The target is a nucleoid-associated protein from Naegleria, and the sequence used may represent one domain of it.

Target sequence: MFNPGNLSKYLHLFQTSRMGKIGEKLTALRGHGEAGGLVRVTMTGLGKIEKLELDDKLSGKSLETIEDLVVSACNLAKDDLERQTTEEMMKLRSDPELLALFSQMFKKPGENY

Starting binder, a 72-residue minibinder with two helices: GEAERRAAIEEYMSMLQQLIQYAQISIIANEALAKVTPSRELKREYQEFARGAREMKAQFERDYEEAKALLS

Computed backbone of the complex, before any changes:
Amino acid sequence: MFNPGNLSKYLHLFQTSRMGKIGEKLTALRGHGEAGGLVRVTMTGLGKIEKLELDDKLSGKSLETIEDLVVSACNLAKDDLERQTTEEMMKLRSDPELLALFSQMFKKPGENY
Amino acid sequence: GEAERRAAIEEYMSMLQQLIQYAQISIIANEALAKVTPSRELKREYQEFARGAREMKAQFERDYEEAKALLS
């Protein structure tokens, strides 16, 4: 039988507090990457690719060229998301207790509960 | 009954999906902090927190698949 009670403590940390606002803000971030003016990628705050846009001018390019542009745009979107995430986390340095609580939320079981 | 059992499993799966999201955010945040932290000791701590979050995420994902199998 499932025991939802074991999960609720984690959910309460994100749902009702300043940690919830931080989590919501980070989840709402979007990383953007563009390569060659022909490929654009949008990455969600969770690191998932949300959108891939290919310009019609790619129709004359080799498959290898298209693949290279897509990889580049994806990596740039990841870099952009990391930059934004870092900016948000740097704001927490003025509240070290909150920063510590947020960063340590998912410690491995049996270590420092 | 069967309807109540399925509803409980679905609620449990929904809770797991939310926790998987939060664990992923914790991974991303801790890796970002590790990259910008000048202290080797504190950088290592953030890296360890990210690894813990990855392990918890993987456990939640396994629990989700097990619960999903109960609905098939």

The site is largely helical and hydrophobic. It includes target Phe2, Leu7, Leu11 and Phe14 near the N terminus, Leu46 in a loop, and Met89, Leu99 and Phe106 toward the C terminus. All structures and binding effects are computed, not measured. Each variant is made from and compared with the template, the best design so far, and mutations always refer to the binder.

## Variant 1

Ile25 to Phe is predicted to be severely damaging. In the template, this first-helix isoleucine lies against target Leu26 and Leu46. The variant cannot be placed reliably on the target, which suggests that an aromatic ring is too bulky here.

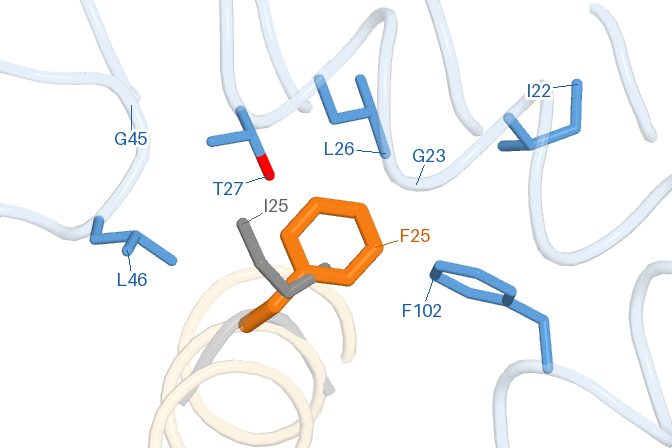
Ile25 to Phe near target Leu26 and Leu46, with the old side chain gray, the new one orange and target residues blue. Here and below, any dashes link polar atoms that lie close in one sampled model; the text goes by what most predictions agree on, which may be fewer bonds.

## Variant 2

With Tyr12 to Met, Lys35 to Arg and Tyr46 to Met, predicted binding is reduced. Met12 keeps target Phe2 but exchanges Leu7 for Pro4. Arg35 hydrogen-bonds to target Thr86, replacing a salt bridge to Glu82 and a like-charge approach to Lys78. Met46 loses target Ser103 and only grazes Leu99. The cost cannot be assigned to one mutation.

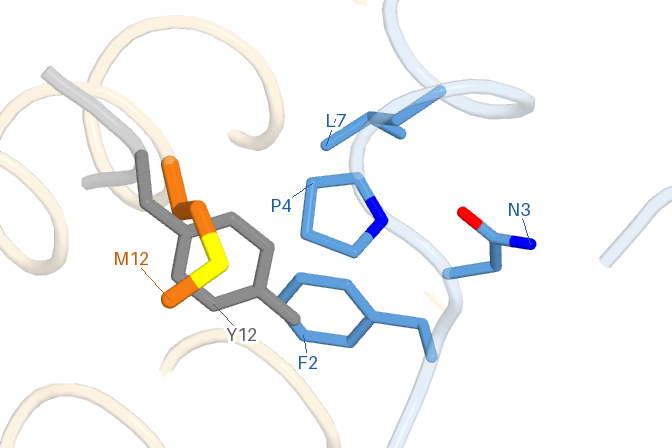
Tyr12 to Met beside target Phe2, Pro4 and Leu7.

## Variant 3

Ala29 to Phe with Asn30 to Tyr is predicted to be strongly deleterious. Ala29 originally touches target Met89, and Asn30 hydrogen-bonds to the backbone of target Ser103. No dependable binding arrangement emerges, possibly because the adjacent rings crowd the interface.

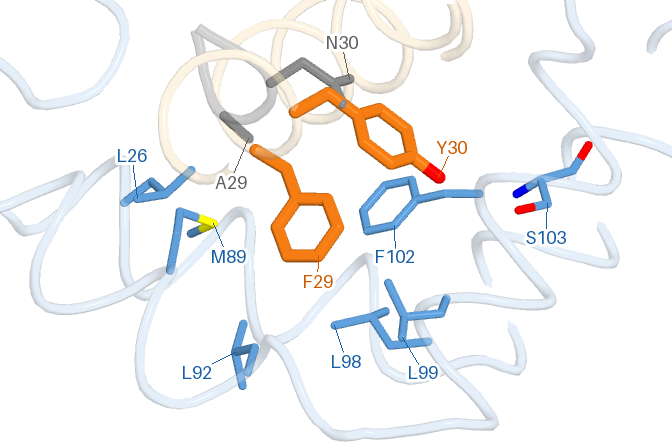
Ala29 to Phe and Asn30 to Tyr near target Met89, Phe102 and Ser103.

## Variant 4

Combining Ala29 to Glu, Leu33 to Met and Tyr46 to Val is far inferior by the score. The original residues contact target Met89, Leu99 and Ser103, whereas the variant's placement is uncertain. A carboxylate facing target Met89 is a plausible liability, although its effect is not isolated.

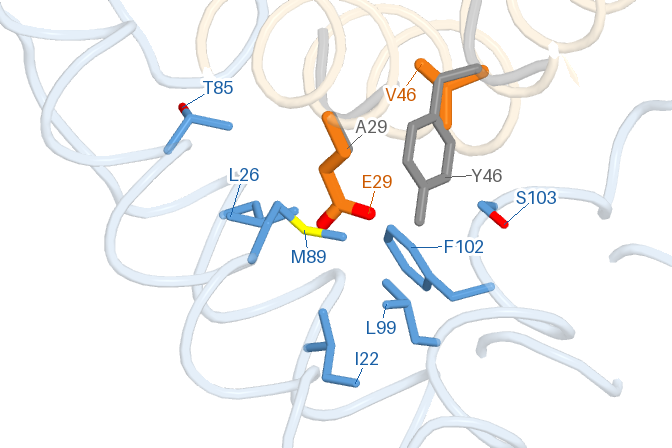
Ala29 to Glu and Tyr46 to Val, overlaid on the template's pose, near target Met89, Leu99 and Ser103.

## Variant 5

Ile28 to Phe with Phe49 to Gln is predicted to be damaging. Phe28 retains target Leu46 but trades Thr85 for Gly47. In the second helix, Gln49 keeps the contacts with target Ser103, Gln104 and Lys107 while offering less nonpolar surface. Either change could be responsible.

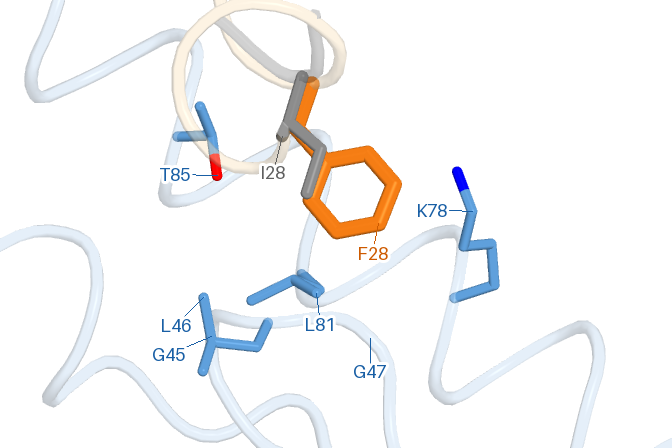
Ile28 to Phe near target Leu46, Gly47 and Thr85.

## Variant 6

For Ala53 to Lys with Leu70 to Glu, predicted binding is sharply reduced. Ala53 sits close enough to target Phe106 for a backbone hydrogen bond, and Leu70 meets target Phe2. The modelled complex becomes unreliable, perhaps because both mutations bring charge to aromatic surfaces.

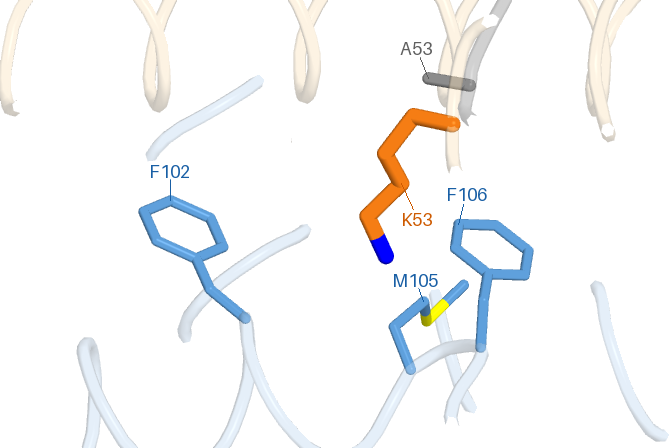
Ala53 to Lys near target Phe102, Met105 and Phe106.

## Variant 7

Tyr22 to Asn with Asn30 to Leu is predicted to be advantageous. Asn22 retains target Phe14 but releases Leu11 and Phe106. Leu30 replaces the hydrogen bond to target Ser103 with nonpolar contacts to Phe102 and Phe106. Leucine plausibly suits these rings better, though the mutations are not tested separately. Both enter the template.

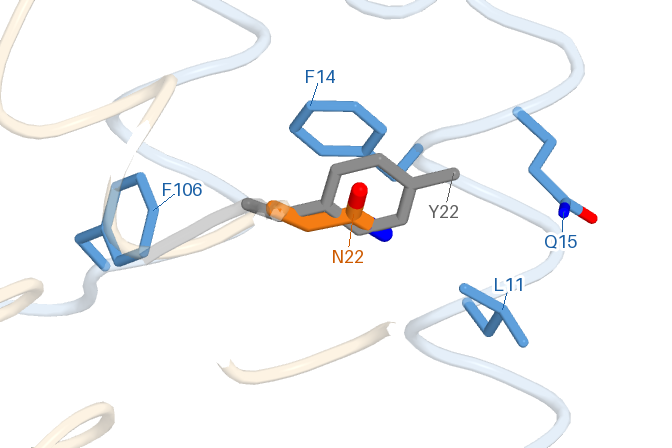
Tyr22 to Asn near target Leu11, Phe14 and Phe106.

## Variant 8

Leu19 to Ala is superior by the score. This first-helix position gives up target Leu7 and Leu11 and keeps Tyr10, while binder Tyr46 gains target Phe102. The smaller side chain may let the helices settle more favorably. Ala19 is carried forward.

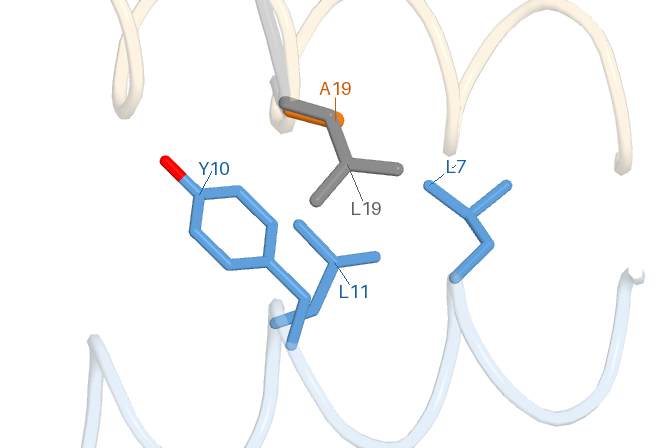
Leu19 to Ala beside target Leu7, Tyr10 and Leu11.

## Variant 9

Leu42 to Glu is predicted to be neutral. The second-helix glutamate keeps target Leu99 and adds a hydrogen bond to Ser94. Binder Val36 and Tyr46 lose contacts with target Thr86 and Arg93, respectively, which may offset that gain. The template retains Leu42.

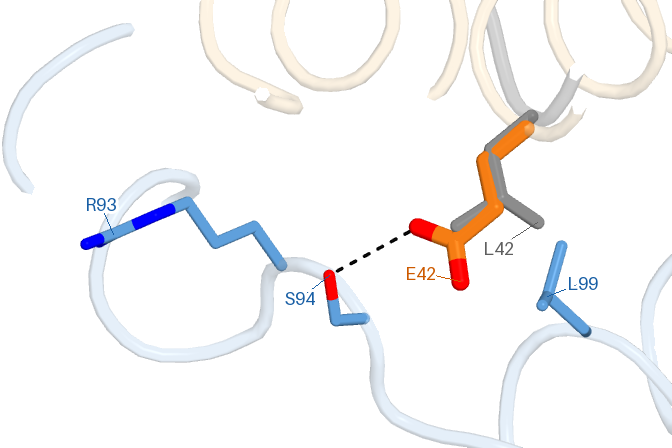
Leu42 to Glu near target Arg93, Ser94 and Leu99.

## Variant 10

Ala29 to Leu is predicted to be highly deleterious. Leucine reaches beyond target Met89 to Met19, Ile22 and Leu26, so the added contacts bring no benefit. Together with the variants carrying Phe29 and Glu29, this suggests that the position has room only for a small side chain.

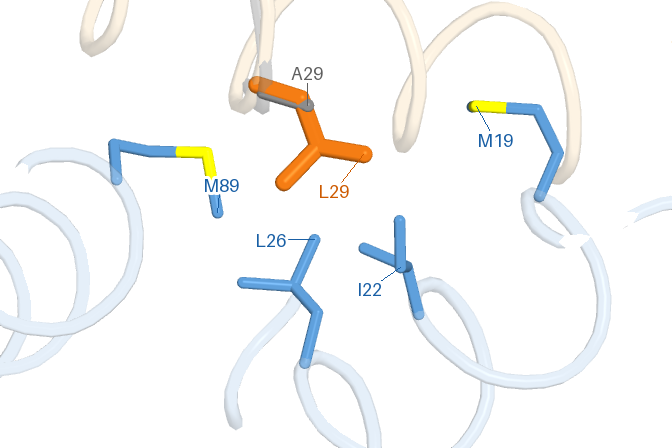
Ala29 to Leu among target Met19, Ile22, Leu26 and Met89.

## Variant 11

The set Glu45 to Gln, Glu48 to Gln and Phe49 to Ala is inferior by the score. Gln45 meets target Leu99 more firmly, and position 48 stays off the interface. Ala49 largely loses the ring's contacts with target Phe102, Ser103 and Phe106. That loss is the likeliest cause, although Phe49 is never changed alone.

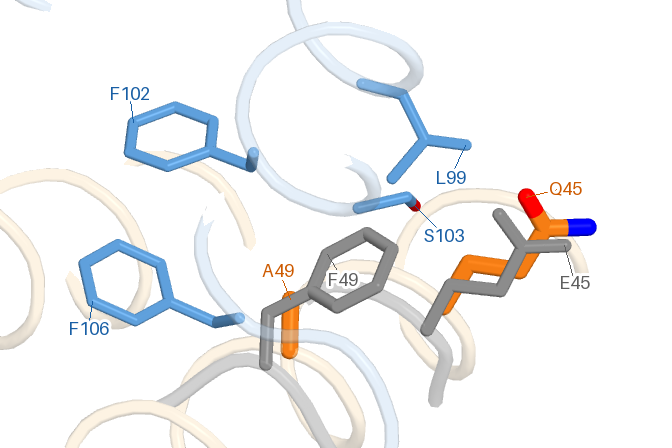
Phe49 to Ala and Glu45 to Gln near target Leu99, Phe102 and Phe106.

## Variant 12

With Glu66 to Arg, predicted binding is essentially unchanged. The glutamate, late in the second helix, has no persistent target partner, and arginine only brushes target Met1. Charge here appears to matter little, and the template keeps Glu66.

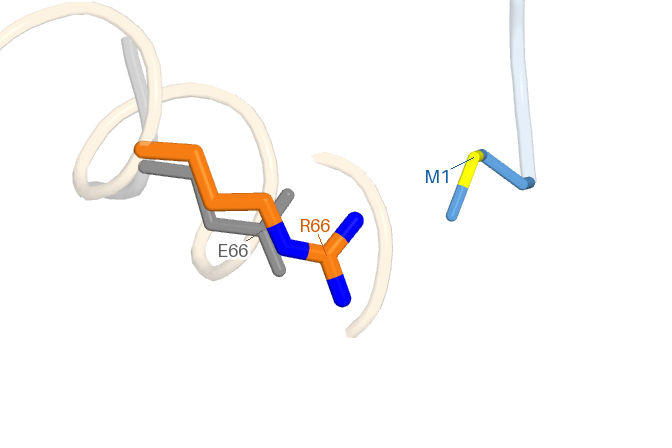
Glu66 to Arg near target Met1.

## Variant 13

Met15 to Arg with Gln59 to Arg is predicted to be tolerated, without a gain. Arg15 preserves contacts with target Leu7, Ser8 and Leu11, probably through its aliphatic stem, and hydrogen-bonds to Ser8. Position 59 loses marginal contacts with target Met1 and Phe2. Neither mutation is adopted.

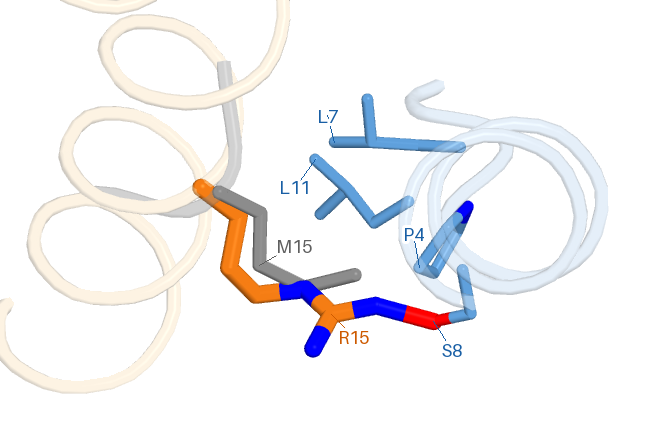
Met15 to Arg beside target Leu7, Ser8 and Leu11.

## Variant 14

Ile28 to Lys greatly reduces predicted binding. Lysine still reaches target Leu46, but nearby binder Ala29 and Val36 lose target Met89 and Thr86. Considered alongside the Phe28 variant, this suggests a preference for a compact aliphatic side chain.

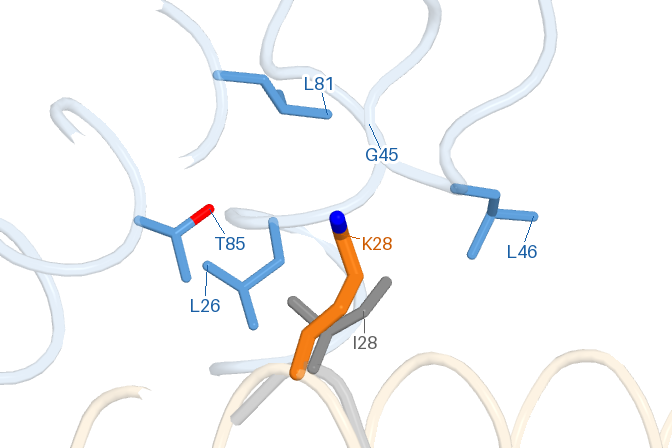
Ile28 to Lys near target Leu26, Leu46 and Thr85.

## Variant 15

Phe60 to His is predicted to be neutral. The second-helix phenylalanine contacts target Phe2, Leu7 and Tyr10, whereas histidine only skims Leu7. The contacts do not explain why this loss costs so little. Phe60 stays in the template.

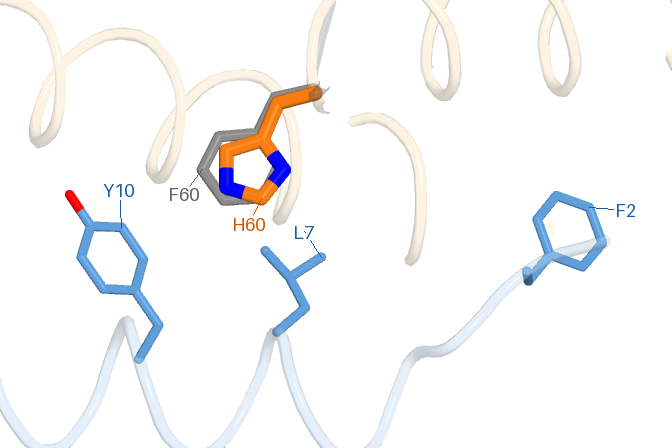
Phe60 to His near target Phe2, Leu7 and Tyr10.

## Variant 16

Gln18 to Glu, Leu42 to Glu and Gly52 to Arg together leave predicted binding about the same. Glu18 keeps target Leu11, while Glu42 loses target Leu99 and scarcely reaches Ser94. Arg52 extends the glycine's faint contact into fuller ones with target Phe106 and Lys108. Gains and losses may cancel, and none of the mutations is retained.

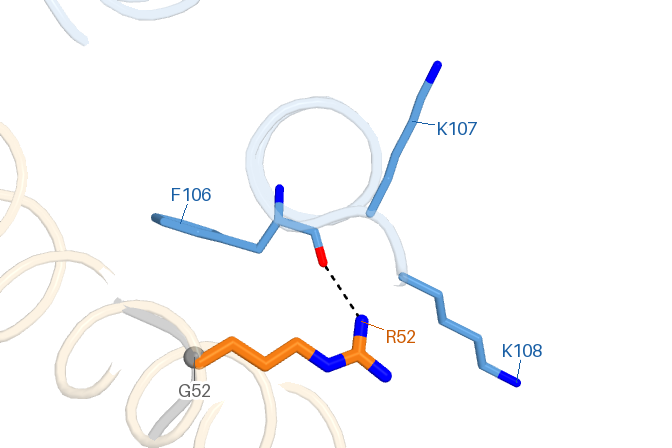
Gly52 to Arg near target Phe106, Lys107 and Lys108.

## Variant 17

Ala32 to Leu is far inferior by the score. Leucine keeps target Met89 and adds Thr85, while binder Val36 loses target Thr86. As at position 29, one helical turn away, extra bulk probably prevents a close fit.

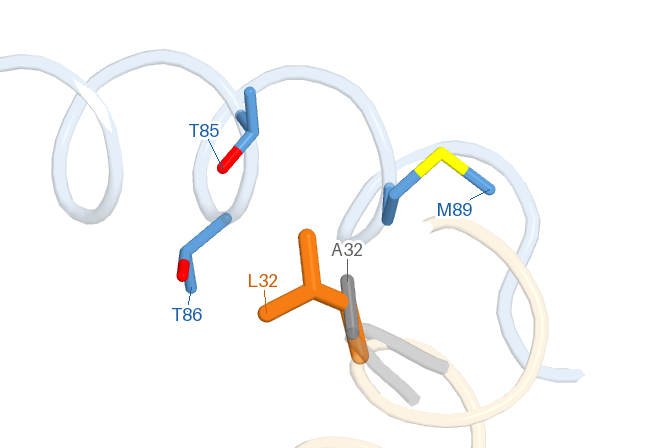
Ala32 to Leu beside target Thr85, Thr86 and Met89.

## Variant 18

The combination of Ala23 to Glu, Met56 to Lys and Asp63 to Asn is predicted to be beneficial. Glu23 rests against target Tyr10 and hydrogen-bonds to it, as the backbone of Ala23 did. Lys56 exchanges target Tyr10 and Phe106 for Tyr113 and a hydrogen bond to the Met105 backbone. Asn63 firms up its contact with target Phe2 and bonds to the Tyr113 backbone.

Binder Tyr12 and Gln59 also gain hydrogen bonds to the backbone of target Tyr113 and Glu111, respectively. Engaging the target's C-terminal tail may explain the improvement, but no single mutation can be credited. All three join the template.

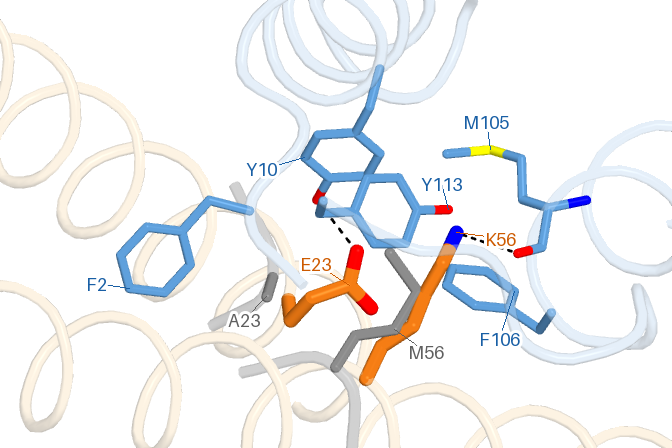
Met56 to Lys and Ala23 to Glu near target Tyr10, Met105 and Tyr113.

## Variant 19

Glu23 to Met, Ser26 to Pro and Pro38 to Glu are jointly predicted to be deleterious. Met23 gives up the hydrogen bond to target Tyr10 and meets Phe14 and Phe106 instead. Pro26 adds target Phe14 and Met19 to its Phe106 contact, but proline may distort the first helix. In the loop, Glu38 loses a slight contact with target Arg93. Their contributions cannot be separated.

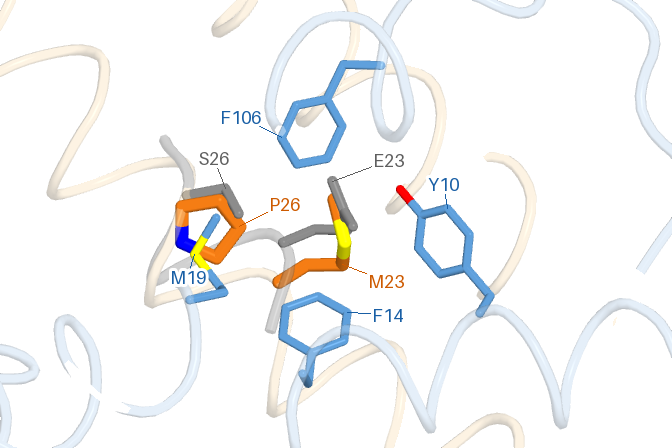
Ser26 to Pro and Glu23 to Met near target Tyr10, Phe14, Met19 and Phe106.

## Final design and target preferences

Variant 18 is the best design. It is far superior to the start by the score and has a confidently predicted interface. It carries Leu19 to Ala, Tyr22 to Asn, Ala23 to Glu, Asn30 to Leu, Met56 to Lys and Asp63 to Asn.

Final sequence: GEAERRAAIEEYMSMLQQAIQNEQISIIALEALAKVTPSRELKREYQEFARGAREKKAQFERNYEEAKALLS

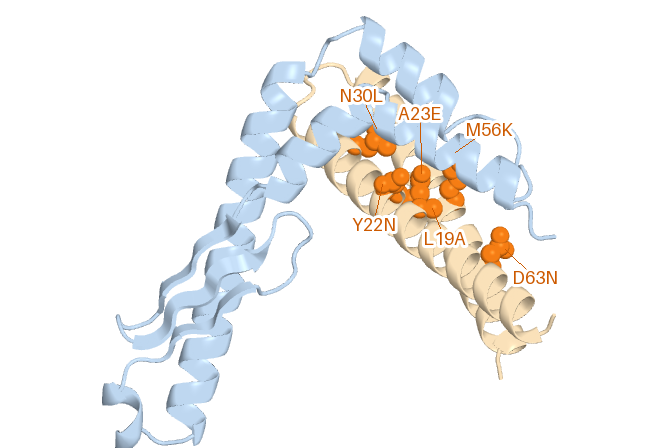
The final complex, with the target pale blue, the binder pale orange and side chains that differ from the start as orange spheres.

The predictions favor a closely fitting, largely nonpolar first helix. Single mutations support alanine at binder position 19, facing target Tyr10, and at 29 and 32, facing target Met89. They also support isoleucine at 25, against target Gly23 and Thr27, and at 28, against target Leu46.

Combined mutations give less direct support for binder Leu30 and Phe49 against target Phe102 and Phe106, and for Asn22 beside target Phe14. The same holds for polar side chains at binder positions 23, 56 and 63, which hydrogen-bond to target Tyr10 and the backbone of Met105 and Tyr113. Binder positions 15, 18, 42, 52, 59, 60 and 66 tolerate the substitutions tried.

Above all, the predictions argue against added bulk at binder positions 25, 29 and 32 and against lysine at 28. With less certainty, they disfavor charge at 53 and 70, proline at 26 and removal of the ring at 49.